# Nanobody replacements against a GCN5-related N-acetyltransferase

The target is a GCN5-related N-acetyltransferase from Thermanaerovibrio acidaminovorans.

Target sequence: MLSVKFKLLSPDDVGPDYVAWMNDPDVTRYLECRFRSYTEEDLRGFVRAMVDSGNNFLFGIYDGEKHVGNIKIGNVDWKHRYGDLGLVIGLKEYWGRGVATKAIDYCCSYAKCELGLRKLFAGIYDGNVGSLRAFLKCGFSKAGVLKEHRICGGTYVDELIVERLL

Starting nanobody, numbered sequentially along the chain: QVQLVESGGGSVQAGGSLRLSCAASGYTGEMVVTAWFRQAPGKGDERVAVILMRSGYTNYADSVKGRFTISQDNAKNTVYLQMNSLKPEDTALYYCASVFRKSDGKTPLNWGQGTQVTVSS

Modelled complex:
């Protein structure tokens, strides 16, 4: 059974694995970032922007020293006390091994206990069945569908919205 | 029931300073997160600053960066907003909101009533 750990990223945590999986089209298939390539400097800048935003909490997912993915509590609204989740499991050998479920559970606990949030959402591209399954296992439920909201594979696909009260 | 009481508001000339306090009364639990908001007449609410009480992480709205500082005194269950180099556009009702962790693990949200800050030119 995998034991993964979570750490709020700083720019100094950007390493070659993170750069590699953000430039891998199989990894970024269901992510908005898939339309460009990224240097280490680009990703350090992104991480710095997340730290400085006050509304985005970007965690690295680690198996020992290995940086296997990221999960972000994003777009936090401090008045209404909600945020969204987005994640990437960057190392393919970790797919289908429960990492996403553990990451989502961790962020739900962090959002409630450290950020004082009462609700999280996620948007999931239609066809991303692994992501949907992970969120449902973590107590999220279907909230709605944004019709033809994203381009994926040369066509417009629906985006399923899931949510959880914490 | 927790009550949050803001203090330190008032009138000040442009360029001046004020220090606002957000103090919890009637409660012995742990503050988790505190934010300061402001509402100017005819405008929506703006989140001015936020502090995560355990980590000490802080963040500010762009309009106040470099001029305002949020800080905490854990022993007193109090959060401060130091406001320097005040401008007339900082005129607003300032209010705090805090999430507390109770002994039963619940994390209720509490709002203060607000304190008026008026900056004259």
């Amino acid at each position: 059974m995998l034991s993964v750990k979570f750490k709020l990223l700083s720019p100094d945590d950007v390493g070659p694995d993170y750069v590699a999986w953000m430039n891998d089209p199989d990894v970024t298939r269901y992510l908005e970032c898939r339309f460009r390539s990224y240097t280490e400097e680009d990703l350090r800048g992104f991480v710095r922007a997340m730290v400085d935003s006050g509304n985005n909490f970007l965690f690295g997912i680690y198996d020992g020293e290995k940086h296997v993915g990221n999960i972000k509590i994003g777009n936090v609204d401090w008045k209404h006390r909600y945020g969204d989740l987005g994640l990437v499991i960057g190392l393919k050998e970790y797919w289908g091994r429960g990492v996403a479920t553990k990451a989502i559970d961790y962020c739900c606990s962090y959002a409630k206990c450290e950020l004082g949030l009462r609700k999280l959402f996620a948007g999931i591209y239609d066809g991303n069945v692994g992501s949907l399954r992970a969120f449902l296992k973590c107590g999220f439920s279907k909230a709605g569908v944004l019709k033809e909201h994203r381009i994926c594979g040369g066509t417009y696909v629906d985006e399923l919205i899931v949510e959880r009260l914490l | 029931q927790v009550q949050l009481v803001e203090s330190g508001g008032g009138s000040v000339q442009a360029g001046g300073s004020l220090r606002l306090s957000c103090a919890a009364s009637g409660y012995t639990g742990e503050m988790v997160v505190t934010a300061w908001f402001r509402q100017a007449p005819g405008k929506g609410d703006e989140r001015v600053a936020v502090i995560l009480m355990r980590s000490g992480y802080t963040n500010y709205a762009d309009s106040v960066k470099g001029r305002f500082t949020i800080s905490q005194d854990n022993a007193k269950n109090t959060v401060y907003l130091q406001m320097n180099s005040l401008k007339p556009e900082d005129t607003a009702l300032y209010y705090c909101a805090s999430v507390f962790r109770k002994s039963d693990g619940k994390t209720p949200l509490n709002w203060g009533q607000g304190t008026q800050v008026t900056v004259s030119s």

Every structure and every verdict on binding here comes from a prediction, not a measurement.

## The binder's CDR2 and CDR3 loops

What does Arg54His, in the binder's CDR2, do to the starting design?

Result: Predicted affinity is about the same. The starting design has no reliable docked position, so although His54 rests against target Glu114, there are no earlier contacts to compare. The starting design remains the template, the best design so far, from which each candidate is made.

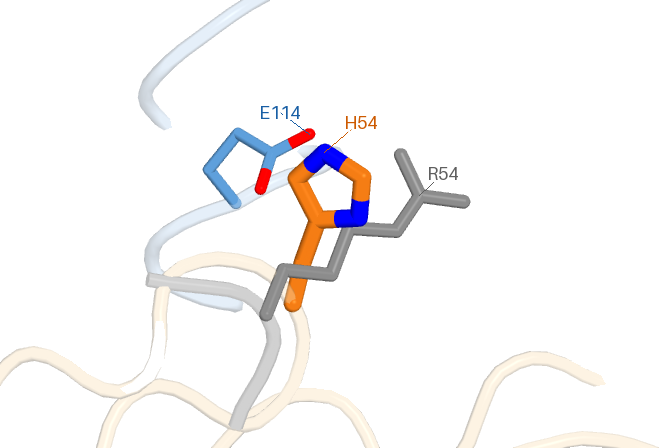
Arg54His beside target Glu114, with the old side chain gray, the new one orange and target residues blue. Here and below, any dashes link polar atoms that lie close in one sampled model; only those that persist from model to model count as bonds in the text.

How does Tyr57Trp, also in CDR2, compare?

Result: This candidate comes out ahead in the prediction and becomes the template. The binder now settles into a defined position, with Trp57 against target Gly54 and Phe57. The larger indole ring probably covers this patch more fully than tyrosine can.

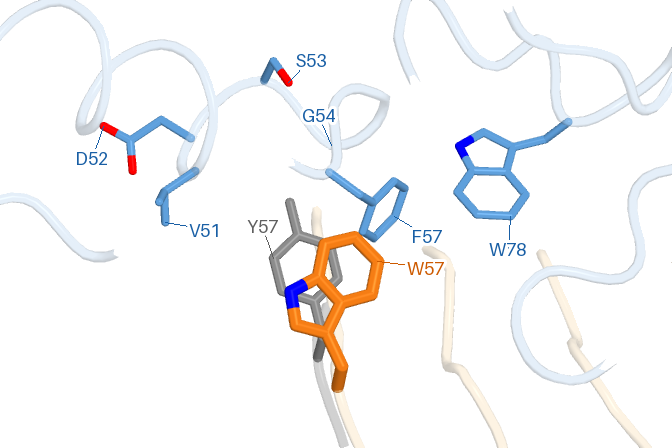
Tyr57Trp with target Val51, Asp52, Ser53, Gly54, Phe57 and Trp78.

What happens with Arg101His in CDR3?

Result: The replacement is predicted to be tolerated, with no gain, so the template stays. Arg101 lies against target Cys113 and hydrogen-bonds to its backbone, whereas His101 only grazes it. That hydrogen bond appears to be dispensable.

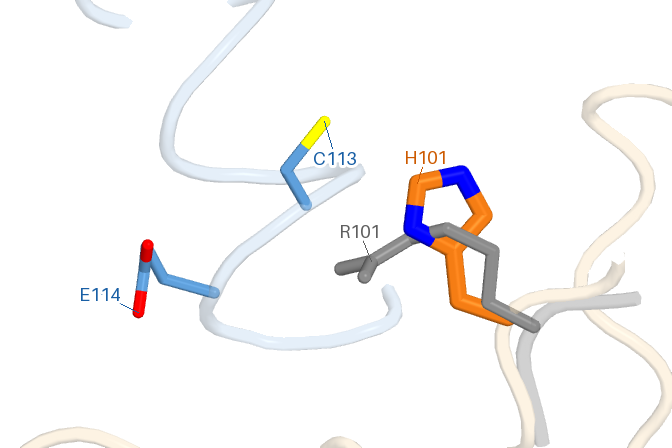
Arg101His near target Cys113 and Glu114.

How does Trp57Asp fare in CDR2?

Result: It scores far below the template. The binder loses its ring contact with target Gly54 and Phe57 and can no longer be placed reliably. A small, charged carboxylate is probably a poor partner for this nonpolar patch.

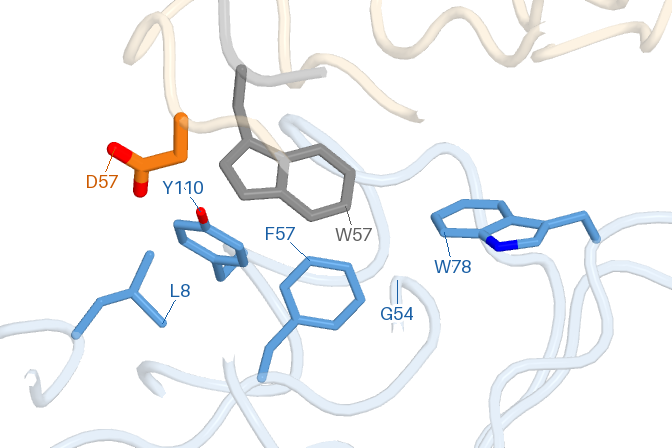
Trp57Asp with target Leu8, Gly54, Phe57, Trp78 and Tyr110.

What is the effect of Val50Thr in CDR2?

Result: Predicted affinity is lower, and Val50 stays. Both side chains touch target Trp78, and binder Arg54 even gains packing against target Glu114, so the contacts do not explain the loss. Threonine's hydroxyl may be costly to bury beside the ring.

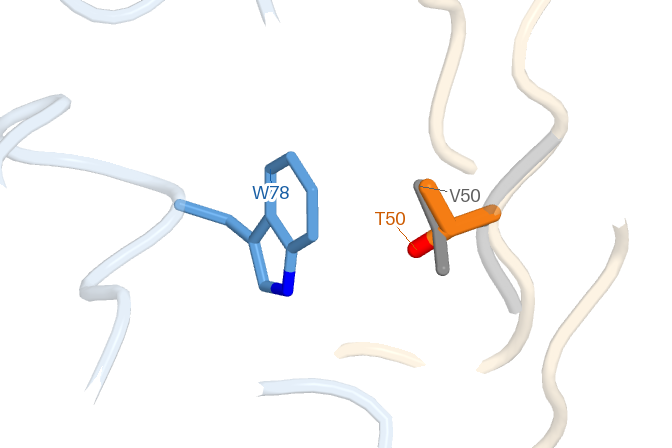
Val50Thr beside target Trp78.

What follows when Arg54Gly removes a CDR2 side chain?

Result: The candidate is less likely to bind, by the model, and is set aside. In the template, binder Arg54 forms a salt bridge with target Glu114; with glycine, the docking is uncertain. Since histidine was tolerated in the starting design, the cost may reflect lost side-chain contact or a looser loop as much as lost charge.

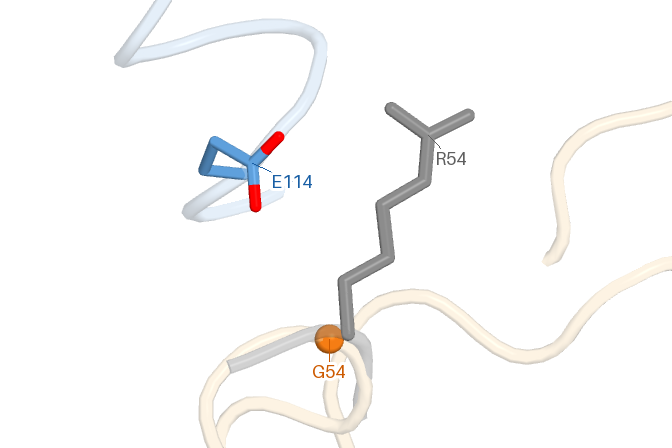
Arg54Gly beside target Glu114.

Where does Trp57Leu, in CDR2, stand against the template?

Result: It comes out behind in the prediction. Trp57's contacts with target Gly54 and Phe57 give way to an unsettled complex. Hydrophobicity alone seems insufficient here, perhaps because leucine lacks a broad, flat face.

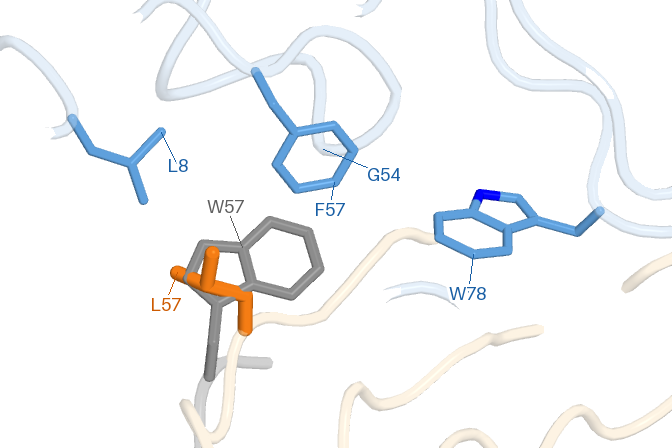
Trp57Leu with target Leu8, Gly54, Phe57 and Trp78.

## Across the binder's three CDR loops

What does Val33Thr do in CDR1?

Result: The replacement is predicted to be advantageous and joins the template. Val33 leaned on target Trp78, whereas Thr33 touches target Leu115 and hydrogen-bonds to target Arg81, which loses its bond to the backbone of binder Thr107. Threonine keeps valine's branched shape, and its hydroxyl may pay off here because it finds a partner.

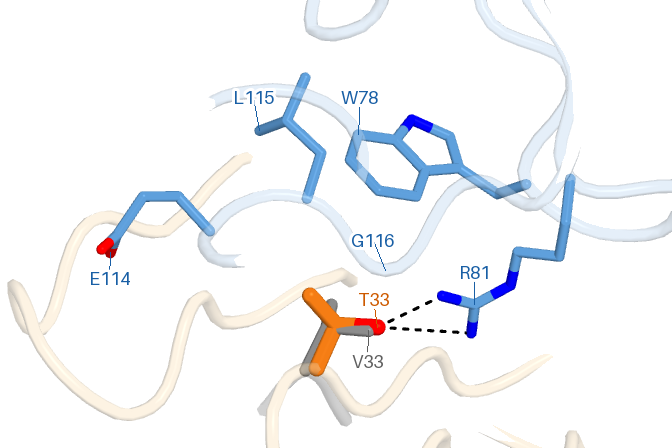
Val33Thr with target Trp78, Arg81, Glu114, Leu115 and Gly116.

How does the new template respond to Pro108Glu in CDR3?

Result: The candidate scores level with it and is not kept. Pro108 has no consistent target contact, and Glu108 only brushes target Arg81. Binder Thr107 gains a hydrogen bond to that arginine while Thr33 loses one, and binder Phe37 and Asp45 lose packing against target Trp78 and Lys79, respectively.

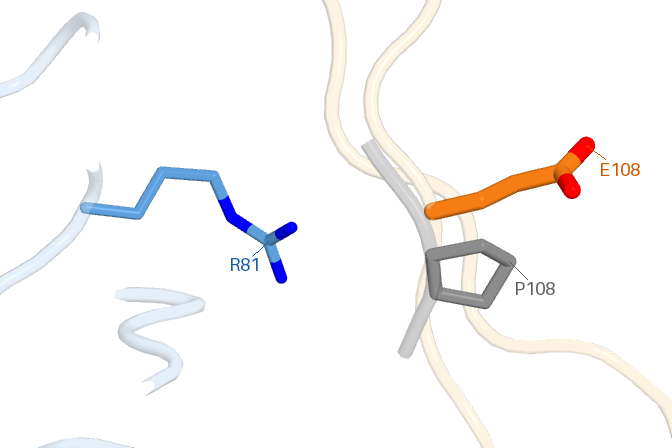
Pro108Glu near target Arg81.

What about Val99Glu, also in CDR3?

Result: Predicted affinity is far lower. Val99 sits against target Arg81 and Gly116, while the glutamate candidate finds no dependable placement. Despite the nearby arginine, this spot probably needs a compact nonpolar group and cannot house a longer, charged one.

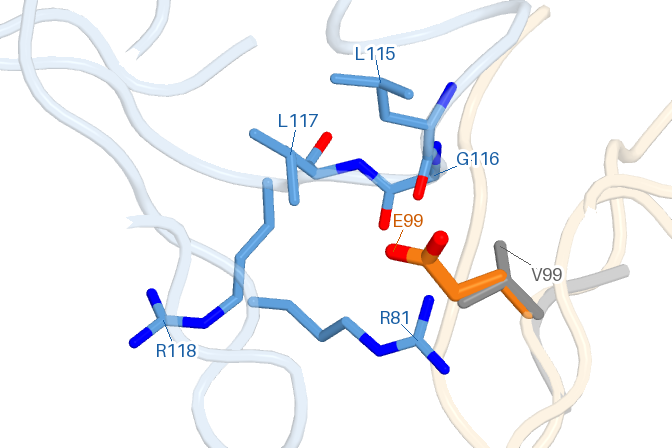
Val99Glu laid onto the earlier design's pose, with target Arg81, Leu115, Gly116, Leu117 and Arg118.

How does Val32Tyr in CDR1 turn out?

Result: It is predicted to be severely damaging. Val32 touches target Glu114, but with tyrosine no convincing complex forms. The bulky ring may not fit against the end of the target's helix.

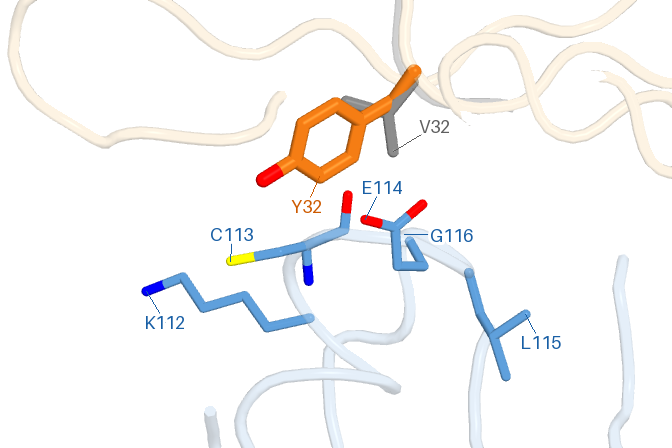
Val32Tyr with target Lys112, Cys113, Glu114, Leu115 and Gly116.

What comes of Trp57Thr in CDR2?

Result: This candidate falls far behind in the prediction, leaving the template unchanged. Without the indole against target Gly54 and Phe57, the binder's position is again uncertain. Tyrosine, aspartate, leucine and threonine all trail tryptophan, which suggests that the patch rewards a large nonpolar surface.

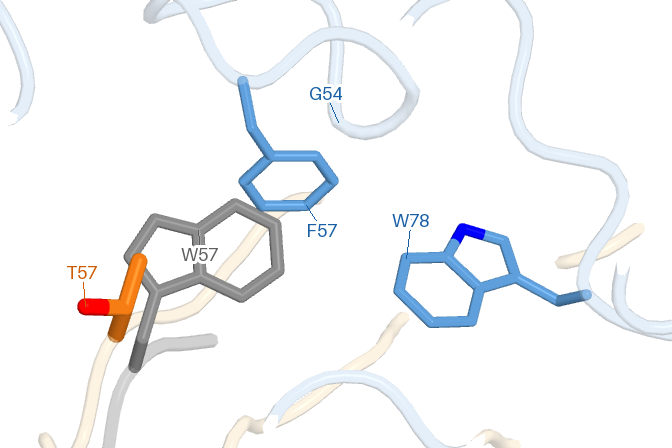
Trp57Thr with target Gly54, Phe57 and Trp78.

## CDR3 beside target Arg81 and Cys113

What does Leu109Asp change in CDR3?

Result: Predicted affinity is higher, and the candidate becomes the template. Leu109 simply rested on target Arg81; Asp109 keeps that contact and adds a salt bridge, the likely source of the gain. The arginine also regains its hydrogen bond to the backbone of binder Thr107 and loses the one to Thr33.

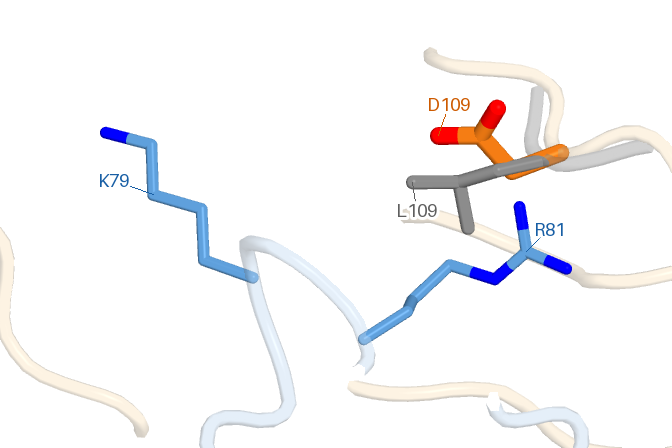
Leu109Asp with target Lys79 and Arg81.

How does Pro108Glu fare with Asp109 beside it in CDR3?

Result: The prediction is again essentially unchanged, so proline stays. Pro108 skims target Arg81, Glu108 makes no lasting contact, and binder Thr107 loses its backbone bond to the arginine. An acid seems to help only where it is positioned to pair with the charge.

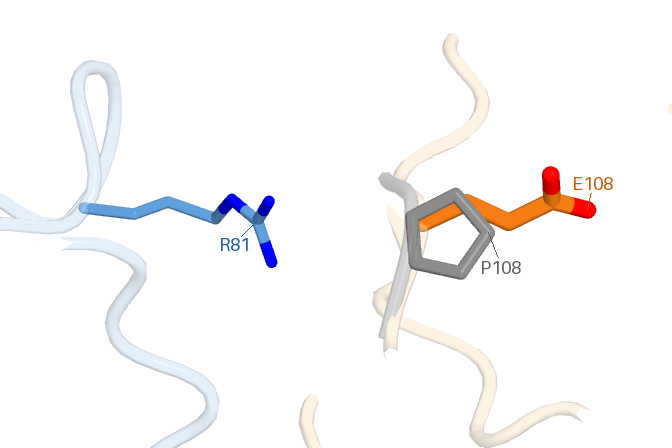
Pro108Glu shown with target Arg81.

What is the effect of Arg101Leu in CDR3?

Result: The candidate scores above the template and takes its place. Leu101 still lies against target Cys113, without arginine's hydrogen bond. Binder Thr33 trades packing against target Leu115 for a hydrogen bond to its backbone and gains contact with target Trp78, while binder Asp109 loses packing against target Arg81 but keeps the salt bridge. As histidine brought no gain, the benefit may come from nonpolar contact or from these neighboring shifts.

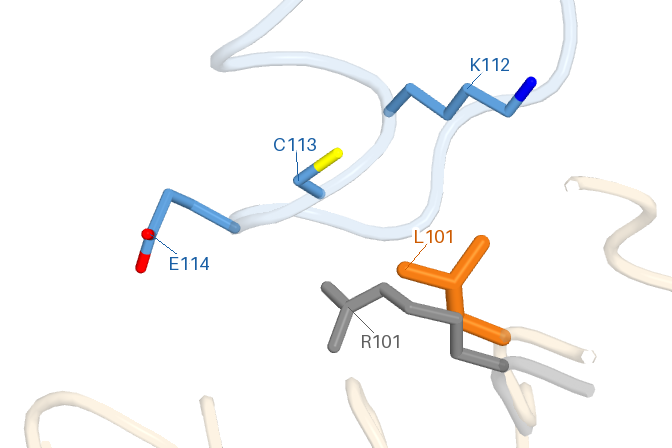
Arg101Leu with target Lys112, Cys113 and Glu114.

## The whole interface

The best design carries Val33Thr, Tyr57Trp, Arg101Leu and Leu109Asp. It comes out far ahead of the start in the prediction, and its interface is modelled with confidence.

Final sequence: QVQLVESGGGSVQAGGSLRLSCAASGYTGEMVTTAWFRQAPGKGDERVAVILMRSGWTNYADSVKGRFTISQDNAKNTVYLQMNSLKPEDTALYYCASVFLKSDGKTPDNWGQGTQVTVSS

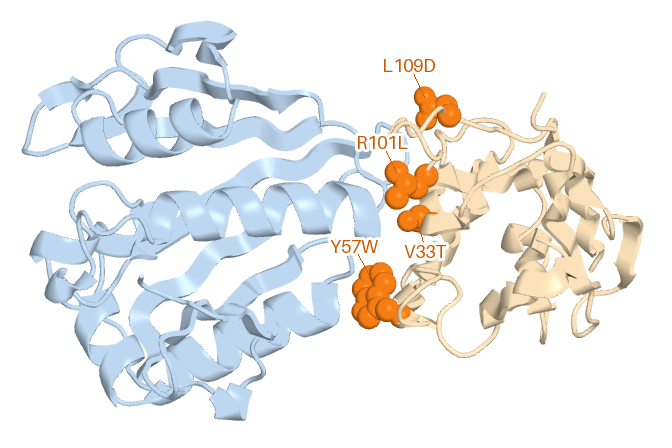
The final complex, with the target pale blue, the binder pale orange and side chains that differ from the start as orange spheres.

The predictions favor a binder that surrounds target Trp78, here using Thr33, Phe37, Arg47, Val50, Leu52 and Trp57. Tryptophan is the preferred residue tried at binder position 57, where it also covers target Gly54 and Phe57. Elsewhere on the binder, they favor compact valines at 32, 50 and 99, leucine at 101 and a hydrogen-bonding threonine at 33.

They also favor well-placed charges: binder Asp109 pairs with target Arg81, and binder Arg54 with target Glu114. Binder Asp45 pairs with target Lys79, though no candidate tests it. By the model, a binder should avoid smaller side chains at 57, glycine at 54, a bulky ring at 32, a hydroxyl at 50 and an acid at 99, while glutamate at 108 adds nothing.